# A minibinder against a Pseudomonas DNA ligase family protein

A binder at this site has to cover nonpolar side chains while accommodating the charges beside them. Leucines, valines and a methionine lie next to a glutamate-rich loop and a partly polar helix, and burying a charged group without a partner is costly. The target is an ATP-dependent DNA ligase family profile domain-containing protein from Pseudomonas, possibly just one domain of it.

Target sequence: MARAKMSPCPAKIAPQLVSLATSPPPGKWLYEVKLDGWRMLARCDQVVRLFTRNGFDWTKRMPRLAKELATLKVDSAWIDGEVIVLNEEGLPVFQPLQSAFNTGKTDHLIYFGFDLLFLNGADLRDLPVEIRREQLRELIENASLEHVRFSETLDVDPRHLLENIRRLGMEGIVGKRAGCEIALHLTT

Starting binder: QRRRRRRRRIAEELIEELKPLYEEVRKAIKENRGRSGREPIELLPVLFRLRLRLLRALAEAPASAR

The predicted pose of the binder on its target:
Amino acid sequence: MARAKMSPCPAKIAPQLVSLATSPPPGKWLYEVKLDGWRMLARCDQVVRLFTRNGFDWTKRMPRLAKELATLKVDSAWIDGEVIVLNEEGLPVFQPLQSAFNTGKTDHLIYFGFDLLFLNGADLRDLPVEIRREQLRELIENASLEHVRFSETLDVDPRHLLENIRRLGMEGIVGKRAGCEIALHLTT
Amino acid sequence: QRRRRRRRRIAEELIEELKPLYEEVRKAIKENRGRSGREPIELLPVLFRLRLRLLRALAEAPASAR
């Protein structure tokens, strides 16, 4: 069984790359709904910093999310996630998200965490994805935050998910291979 | 096999519970439109979560329950 490596909290972490696929691959995968937002990594270490996919610090653009993340009960953490806006149908929408960042009106943004890369001196990246996700779920749910949520695992046949995804107004799912760091986007 | 059949039966019951709840929350969001520029922030994530629960249930249920 792999064990987490101890290290100081990294100043930077590279986001995991995601590949596009047209059908579910063989093997054991964990699935989530594709969120269609801005990838955002959160570093919680005395202060909260929010980094875009390209490493730009956008913390000051999202003061409400930064404030909520600062209440997490950790010494240090790196969370991988997605910032989204929900419309009145409960669906992620991309254009209003871009507008929110351009105007600075960001109090309605929601952060969905989907991975935990570092926690309290432990580098978790070599642990199975299902273990990292369970630790993240507990951390977020115990904090009872309004704008910070955990991206749920959809523990069902991905072909049946894809058959129903458009009926519910969604575009796809994301698969993450159990036991490793490979991720795929699946769409119809 | 028995666990899959139990999951499907539970999913069918859940769909019947979730459909009216989803519509009730959606209606509440629309009826609360017009509050002083503030979104019903606590209701939108609930509606999203209900969509996910419906998706899971529909994916587990037989086609006739959809």

All structures and outcomes here come from computational prediction, not experiment.

The 66-residue binder lays its second helix across the site, while its first helix reaches the target's Glu89 loop. Substitutions are all in the binder, and each design is compared with the working design, the best so far.

## The Glu89 loop

Checked in silico, R49A with R51I looks like a large downgrade. Binder Arg49 originally forms a salt bridge with target Glu152. Arg51 forms one with target Glu89, hydrogen-bonds to the backbones of Glu89 and Leu168, and rests against Leu91 and Met170. Neither replacement can supply those polar interactions, and no reliable complex is predicted. The two effects cannot be separated here.

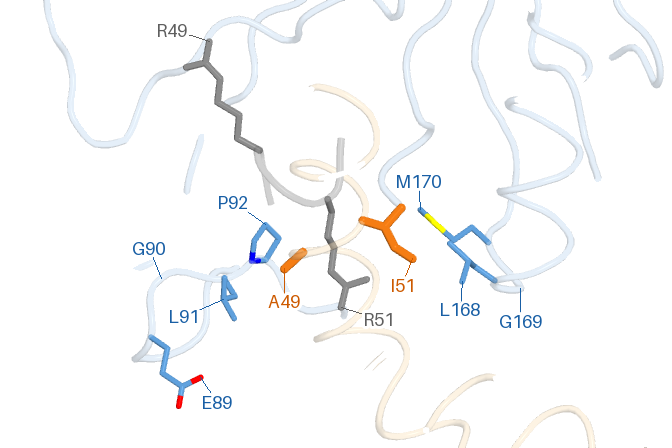
R51I, from the R49A/R51I design, near target Glu89, Leu168 and Met170, with the old side chain gray, the new one orange and target residues blue. The close-ups each come from a single predicted structure, whose polar contacts are dashed; only those that persist from model to model count as bonds in the text.

For R26N, the predicted call is far worse. Arg26, on the binder's first helix, lies against target Glu89 and pairs with its charge. Asparagine is shorter and neutral, which may be why the binder no longer finds a dependable placement.

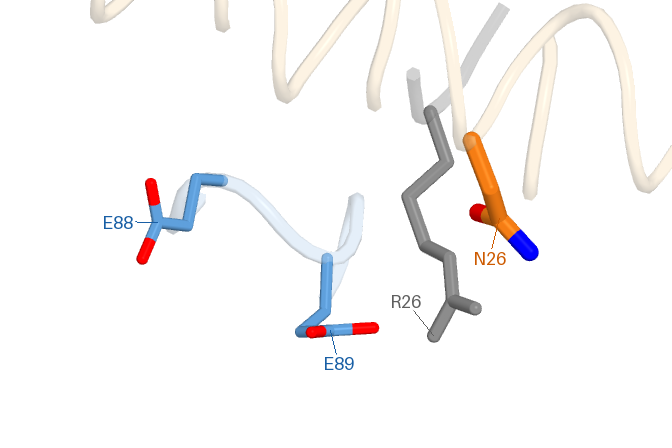
R26N laid onto the earlier pose, beside target Glu88 and Glu89.

K30N is probably a much worse binder in the model. Lys30, one turn along, also forms a salt bridge with target Glu89, and without it the docking becomes uncertain. The acidic loop appears to favor long, positive side chains.

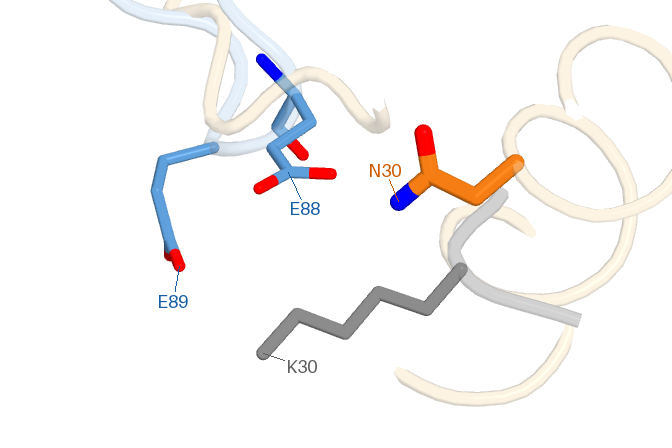
K30N laid onto the earlier pose, beside target Glu88 and Glu89.

## The target helix and neighboring loops

Modelled, L58A looks like a major step down. Binder Leu58 covers Asn164, Arg167 and Leu168 on the target helix. Alanine's methyl group presumably leaves that surface exposed, and no convincing pose emerges.

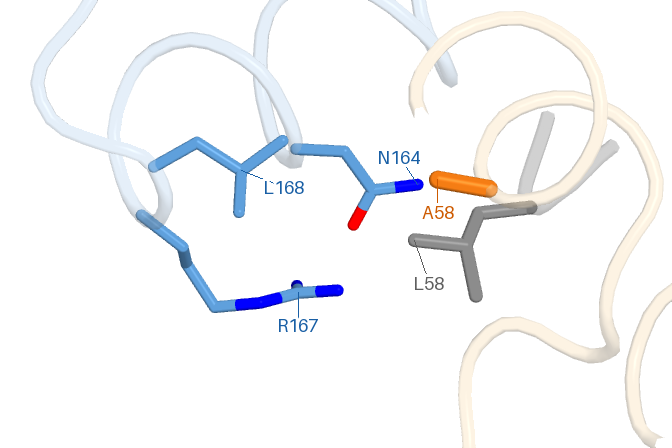
L58A near target Asn164, Arg167 and Leu168.

The prediction for L55S is far worse. Binder Leu55 nestles among target Leu161, Asn164, Ile165 and Leu168. Small, polar serine is a poor chemical match for this largely hydrophobic patch, a likely reason that the complex cannot be placed reliably.

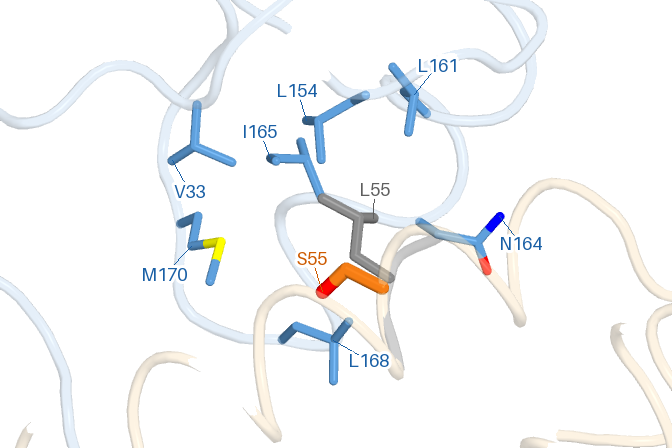
L55S laid onto the earlier pose, among target Leu161, Asn164, Ile165 and Leu168.

R51V is likely to bind much worse, according to the model. Valine has neither the reach nor the polar tip that lets binder Arg51 link target Glu89 to the Leu168 backbone. The pose again becomes uncertain, this time with binder Arg49 intact.

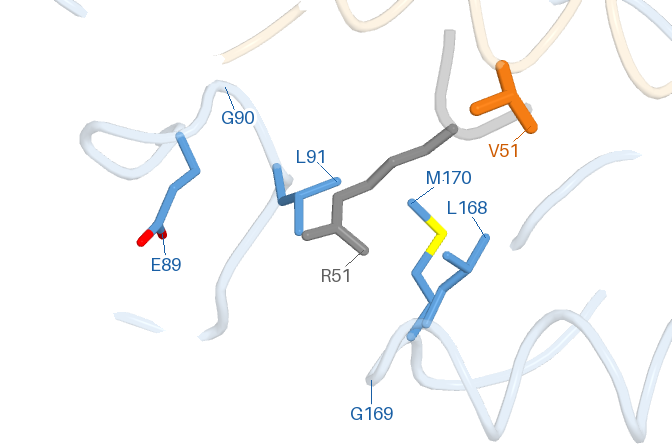
R51V near target Glu89, Leu91, Leu168 and Met170.

Run in silico, R56A looks like a wash. Binder Arg56 touches target Leu154 with no charge partner, and alanine touches both Leu154 and Val156. Other contacts shift both ways: binder Arg26 loses its salt bridge, while the Leu55 backbone gains a hydrogen bond to target Asn164. Arginine's charge seems dispensable at position 56.

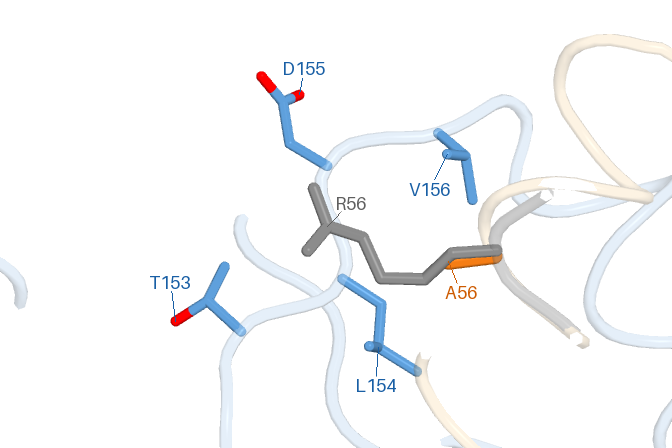
R56A beside target Leu154 and Val156.

For R56M, the computed call is better. Methionine adds target Val156 to the existing Leu154 contact, and binder Leu55 now reaches target Met170. Alanine meets the same two residues without benefit, so the gain may come from methionine's longer nonpolar chain covering them more fully. This becomes the working design.

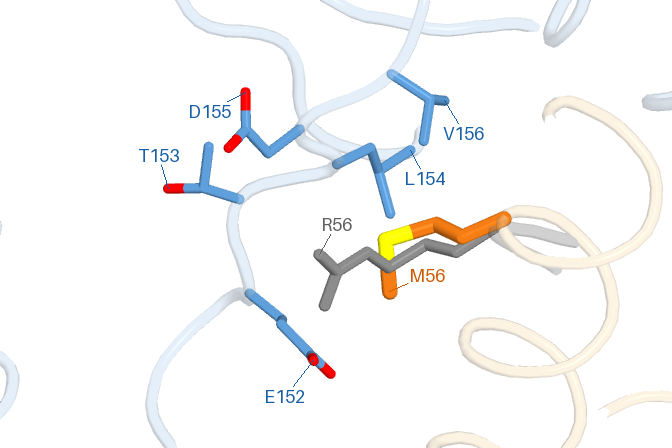
R56M beside target Leu154 and Val156.

L58H is predicted to be a worse binder. In the working design, binder Leu58 rests on target Leu168, whereas histidine only grazes Asn164. Binder Phe48 and Leu52 also lose touch with target Val33 and Met170, respectively. The polar ring seems a poor cover for Leu168.

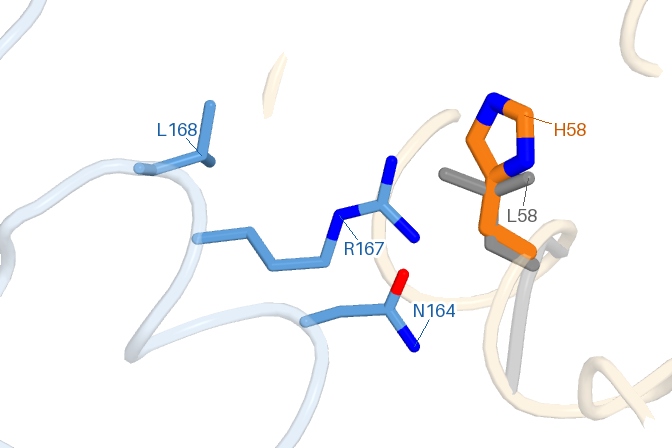
L58H near target Asn164, Arg167 and Leu168.

## Across the binding face

Checked computationally, P45I with L58Y looks like an upgrade. Binder Ile45 keeps proline's contacts with target Ile110 and Arg149 but drops Leu86. Tyr58 keeps Leu168 and adds Asn164. Binder Glu42 gains a salt bridge with target Arg149, although binder Arg49 also comes near that positive charge.

Replacing proline may regularize the helix, and tyrosine offers a broader nonpolar face than histidine or alanine. Neither substitution is tested alone, so the credit stays with the pair. Both join R56M in the working design.

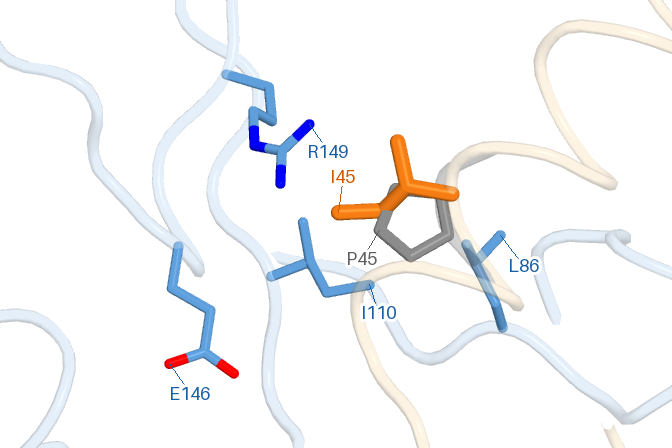
P45I near target Leu86, Ile110 and Arg149.

R33M with L47N gets a predicted call of far worse. In the working design, binder Arg33 forms a salt bridge with target Glu88, and Leu47 lies over target Glu89 and Gly90. The substitutions remove a charge pair and make a nonpolar contact polar. Either or both could account for the lack of a credible pose.

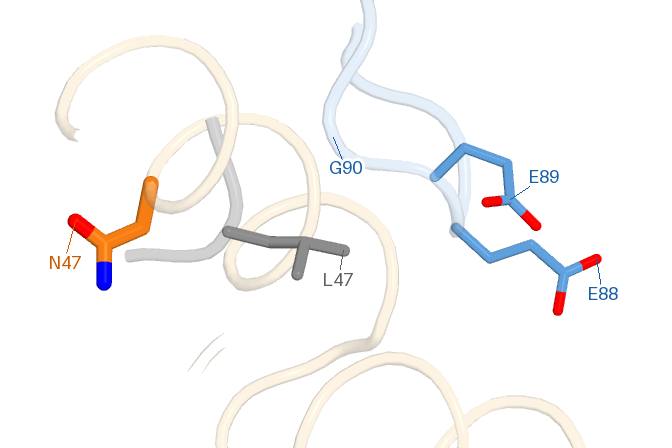
L47N laid onto the earlier pose, near target Glu88, Glu89 and Gly90.

R51K is probably a much weaker binder, as modelled. Lysine keeps the positive charge, yet yields no reliable complex. Since isoleucine and valine also fare poorly, the likely requirement is arginine's branched guanidinium group, which can engage target Glu89 and the backbones of both Glu89 and Leu168 at once.

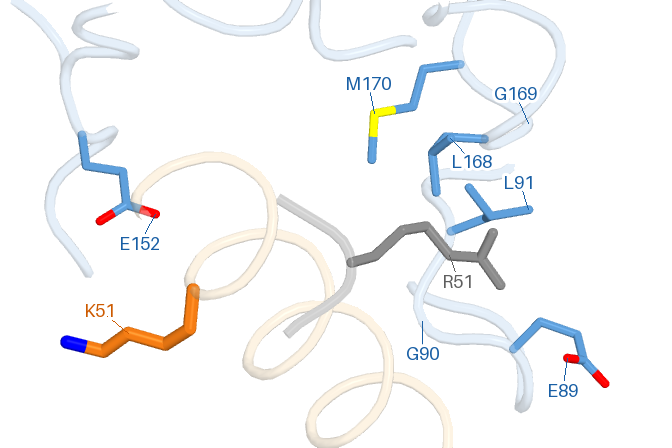
R51K near target Glu89, Leu168 and Met170.

In silico, P62S looks like an improvement. Pro62, late in the binder's second helix, has no consistent target contact. Serine touches target His160 and hydrogen-bonds to Asn164. Binder Ala63 also reaches His160, although the Ala59 backbone loses its hydrogen bond there. A small hydroxyl seems to suit this polar edge, and removing proline may help the helix. The working design takes on P62S.

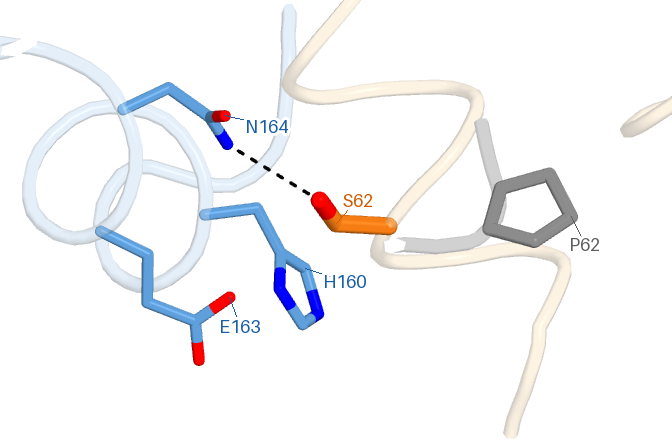
P62S, with the old binder laid onto the new pose, near target His160 and Asn164.

## The edges of the site

For L44K, the prediction is no real difference. Binder Leu44 contacts target Leu86. Lysine keeps that contact, hydrogen-bonds to the Leu86 backbone and extends to Asn87 and Glu88. The extra contacts bring no clear gain, perhaps because lysine is flexible and gives up water to make them. Leu44 stays.

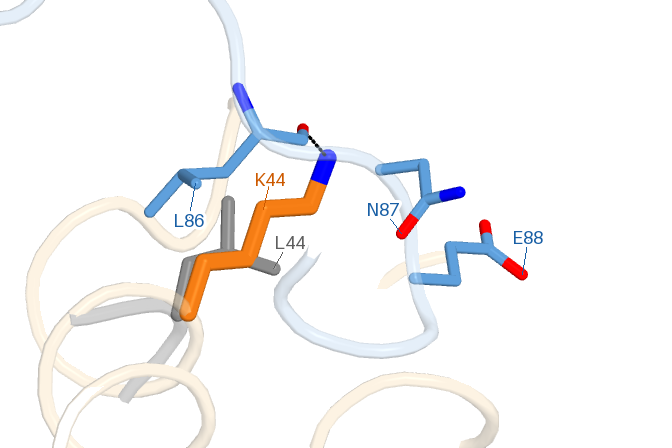
L44K beside target Leu86, Asn87 and Glu88.

I41V is probably neutral for predicted binding. Valine meets the same target residues as isoleucine, namely His108, Ile110 and His147, so the extra methyl group seems to matter little. The working design keeps Ile41.

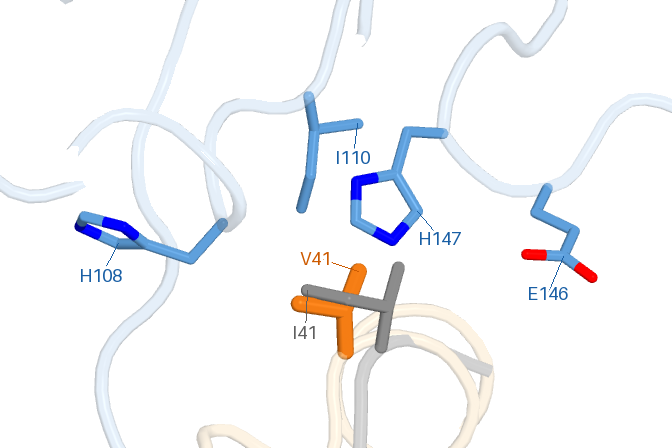
I41V near target His108, Ile110 and His147.

Modelled, A59Q looks like a large downgrade. Binder Ala59 sits against target Val156, His160 and Leu161. Glutamine adds hydrogen bonds to Asn164 and to the backbones of Asp157 and Arg159, but both it and binder Ala63 lose contact with His160. The larger side chain may crowd a close fit, at a cost that the new bonds do not repay.

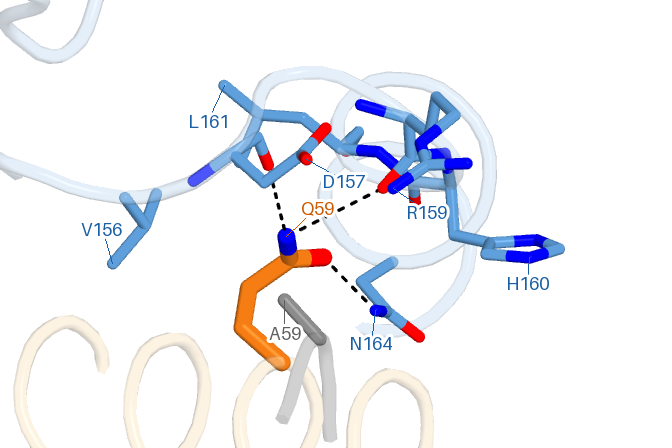
A59Q among target Val156, Asp157, Arg159, His160, Leu161 and Asn164.

The computed call on I41R is worse. Arginine retains isoleucine's contacts with target His108, Ile110 and His147, but gains no salt bridge. Elsewhere, binder Glu39 leaves His108, and binder Tyr22 and Arg49 each lose a hydrogen bond. Given that valine is tolerated, this patch may prefer a compact nonpolar residue.

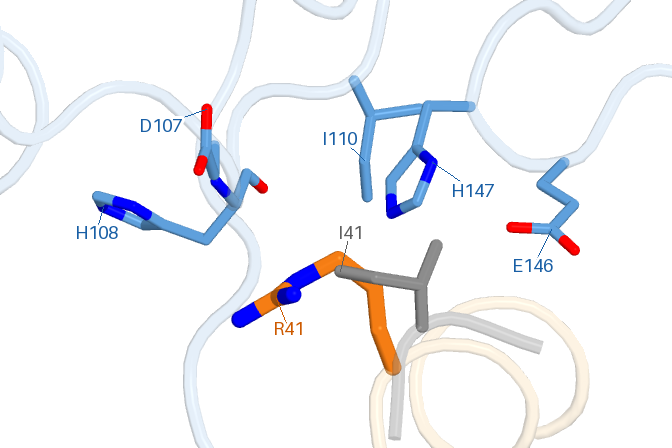
I41R near target His108, Ile110 and His147.

## What the target wants

The best design carries P45I, R56M, L58Y and P62S. It is predicted to bind far better than the start, with a confidently modelled interface.

Final binder: QRRRRRRRRIAEELIEELKPLYEEVRKAIKENRGRSGREPIELLIVLFRLRLRLLMAYAEASASAR

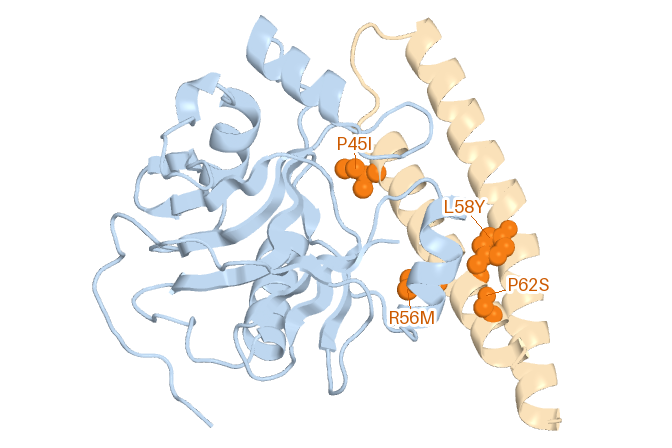
The final complex, with the target pale blue, the binder pale orange and side chains that differ from the start as orange spheres.

The predictions favor positive binder residues facing the target's acidic loop. Position 51 wants arginine specifically. Arg26 and Lys30 are also worth keeping, though Lys30 shows no steady contact in the final model. Arg33 and Leu47 are tested only together, so both are best retained.

Along the second helix, the predictions favor nonpolar coverage: Leu55 against the target helix, Met56 over target Leu154 and Val156, and a large residue at 58 over target Leu168, with tyrosine favored in combination with Ile45. Binder Phe48 and Leu52 contact the hydrophobic center but are never varied. At the edges, the models prefer small Ala59, hydrogen-bonding Ser62, and isoleucine or valine at 41, while 44 accepts leucine or lysine.

The predictions argue against removing the charges around target Glu89, putting small or strongly polar residues at binder positions 55 and 58, and placing long polar side chains at 41 or 59, even when they add hydrogen bonds.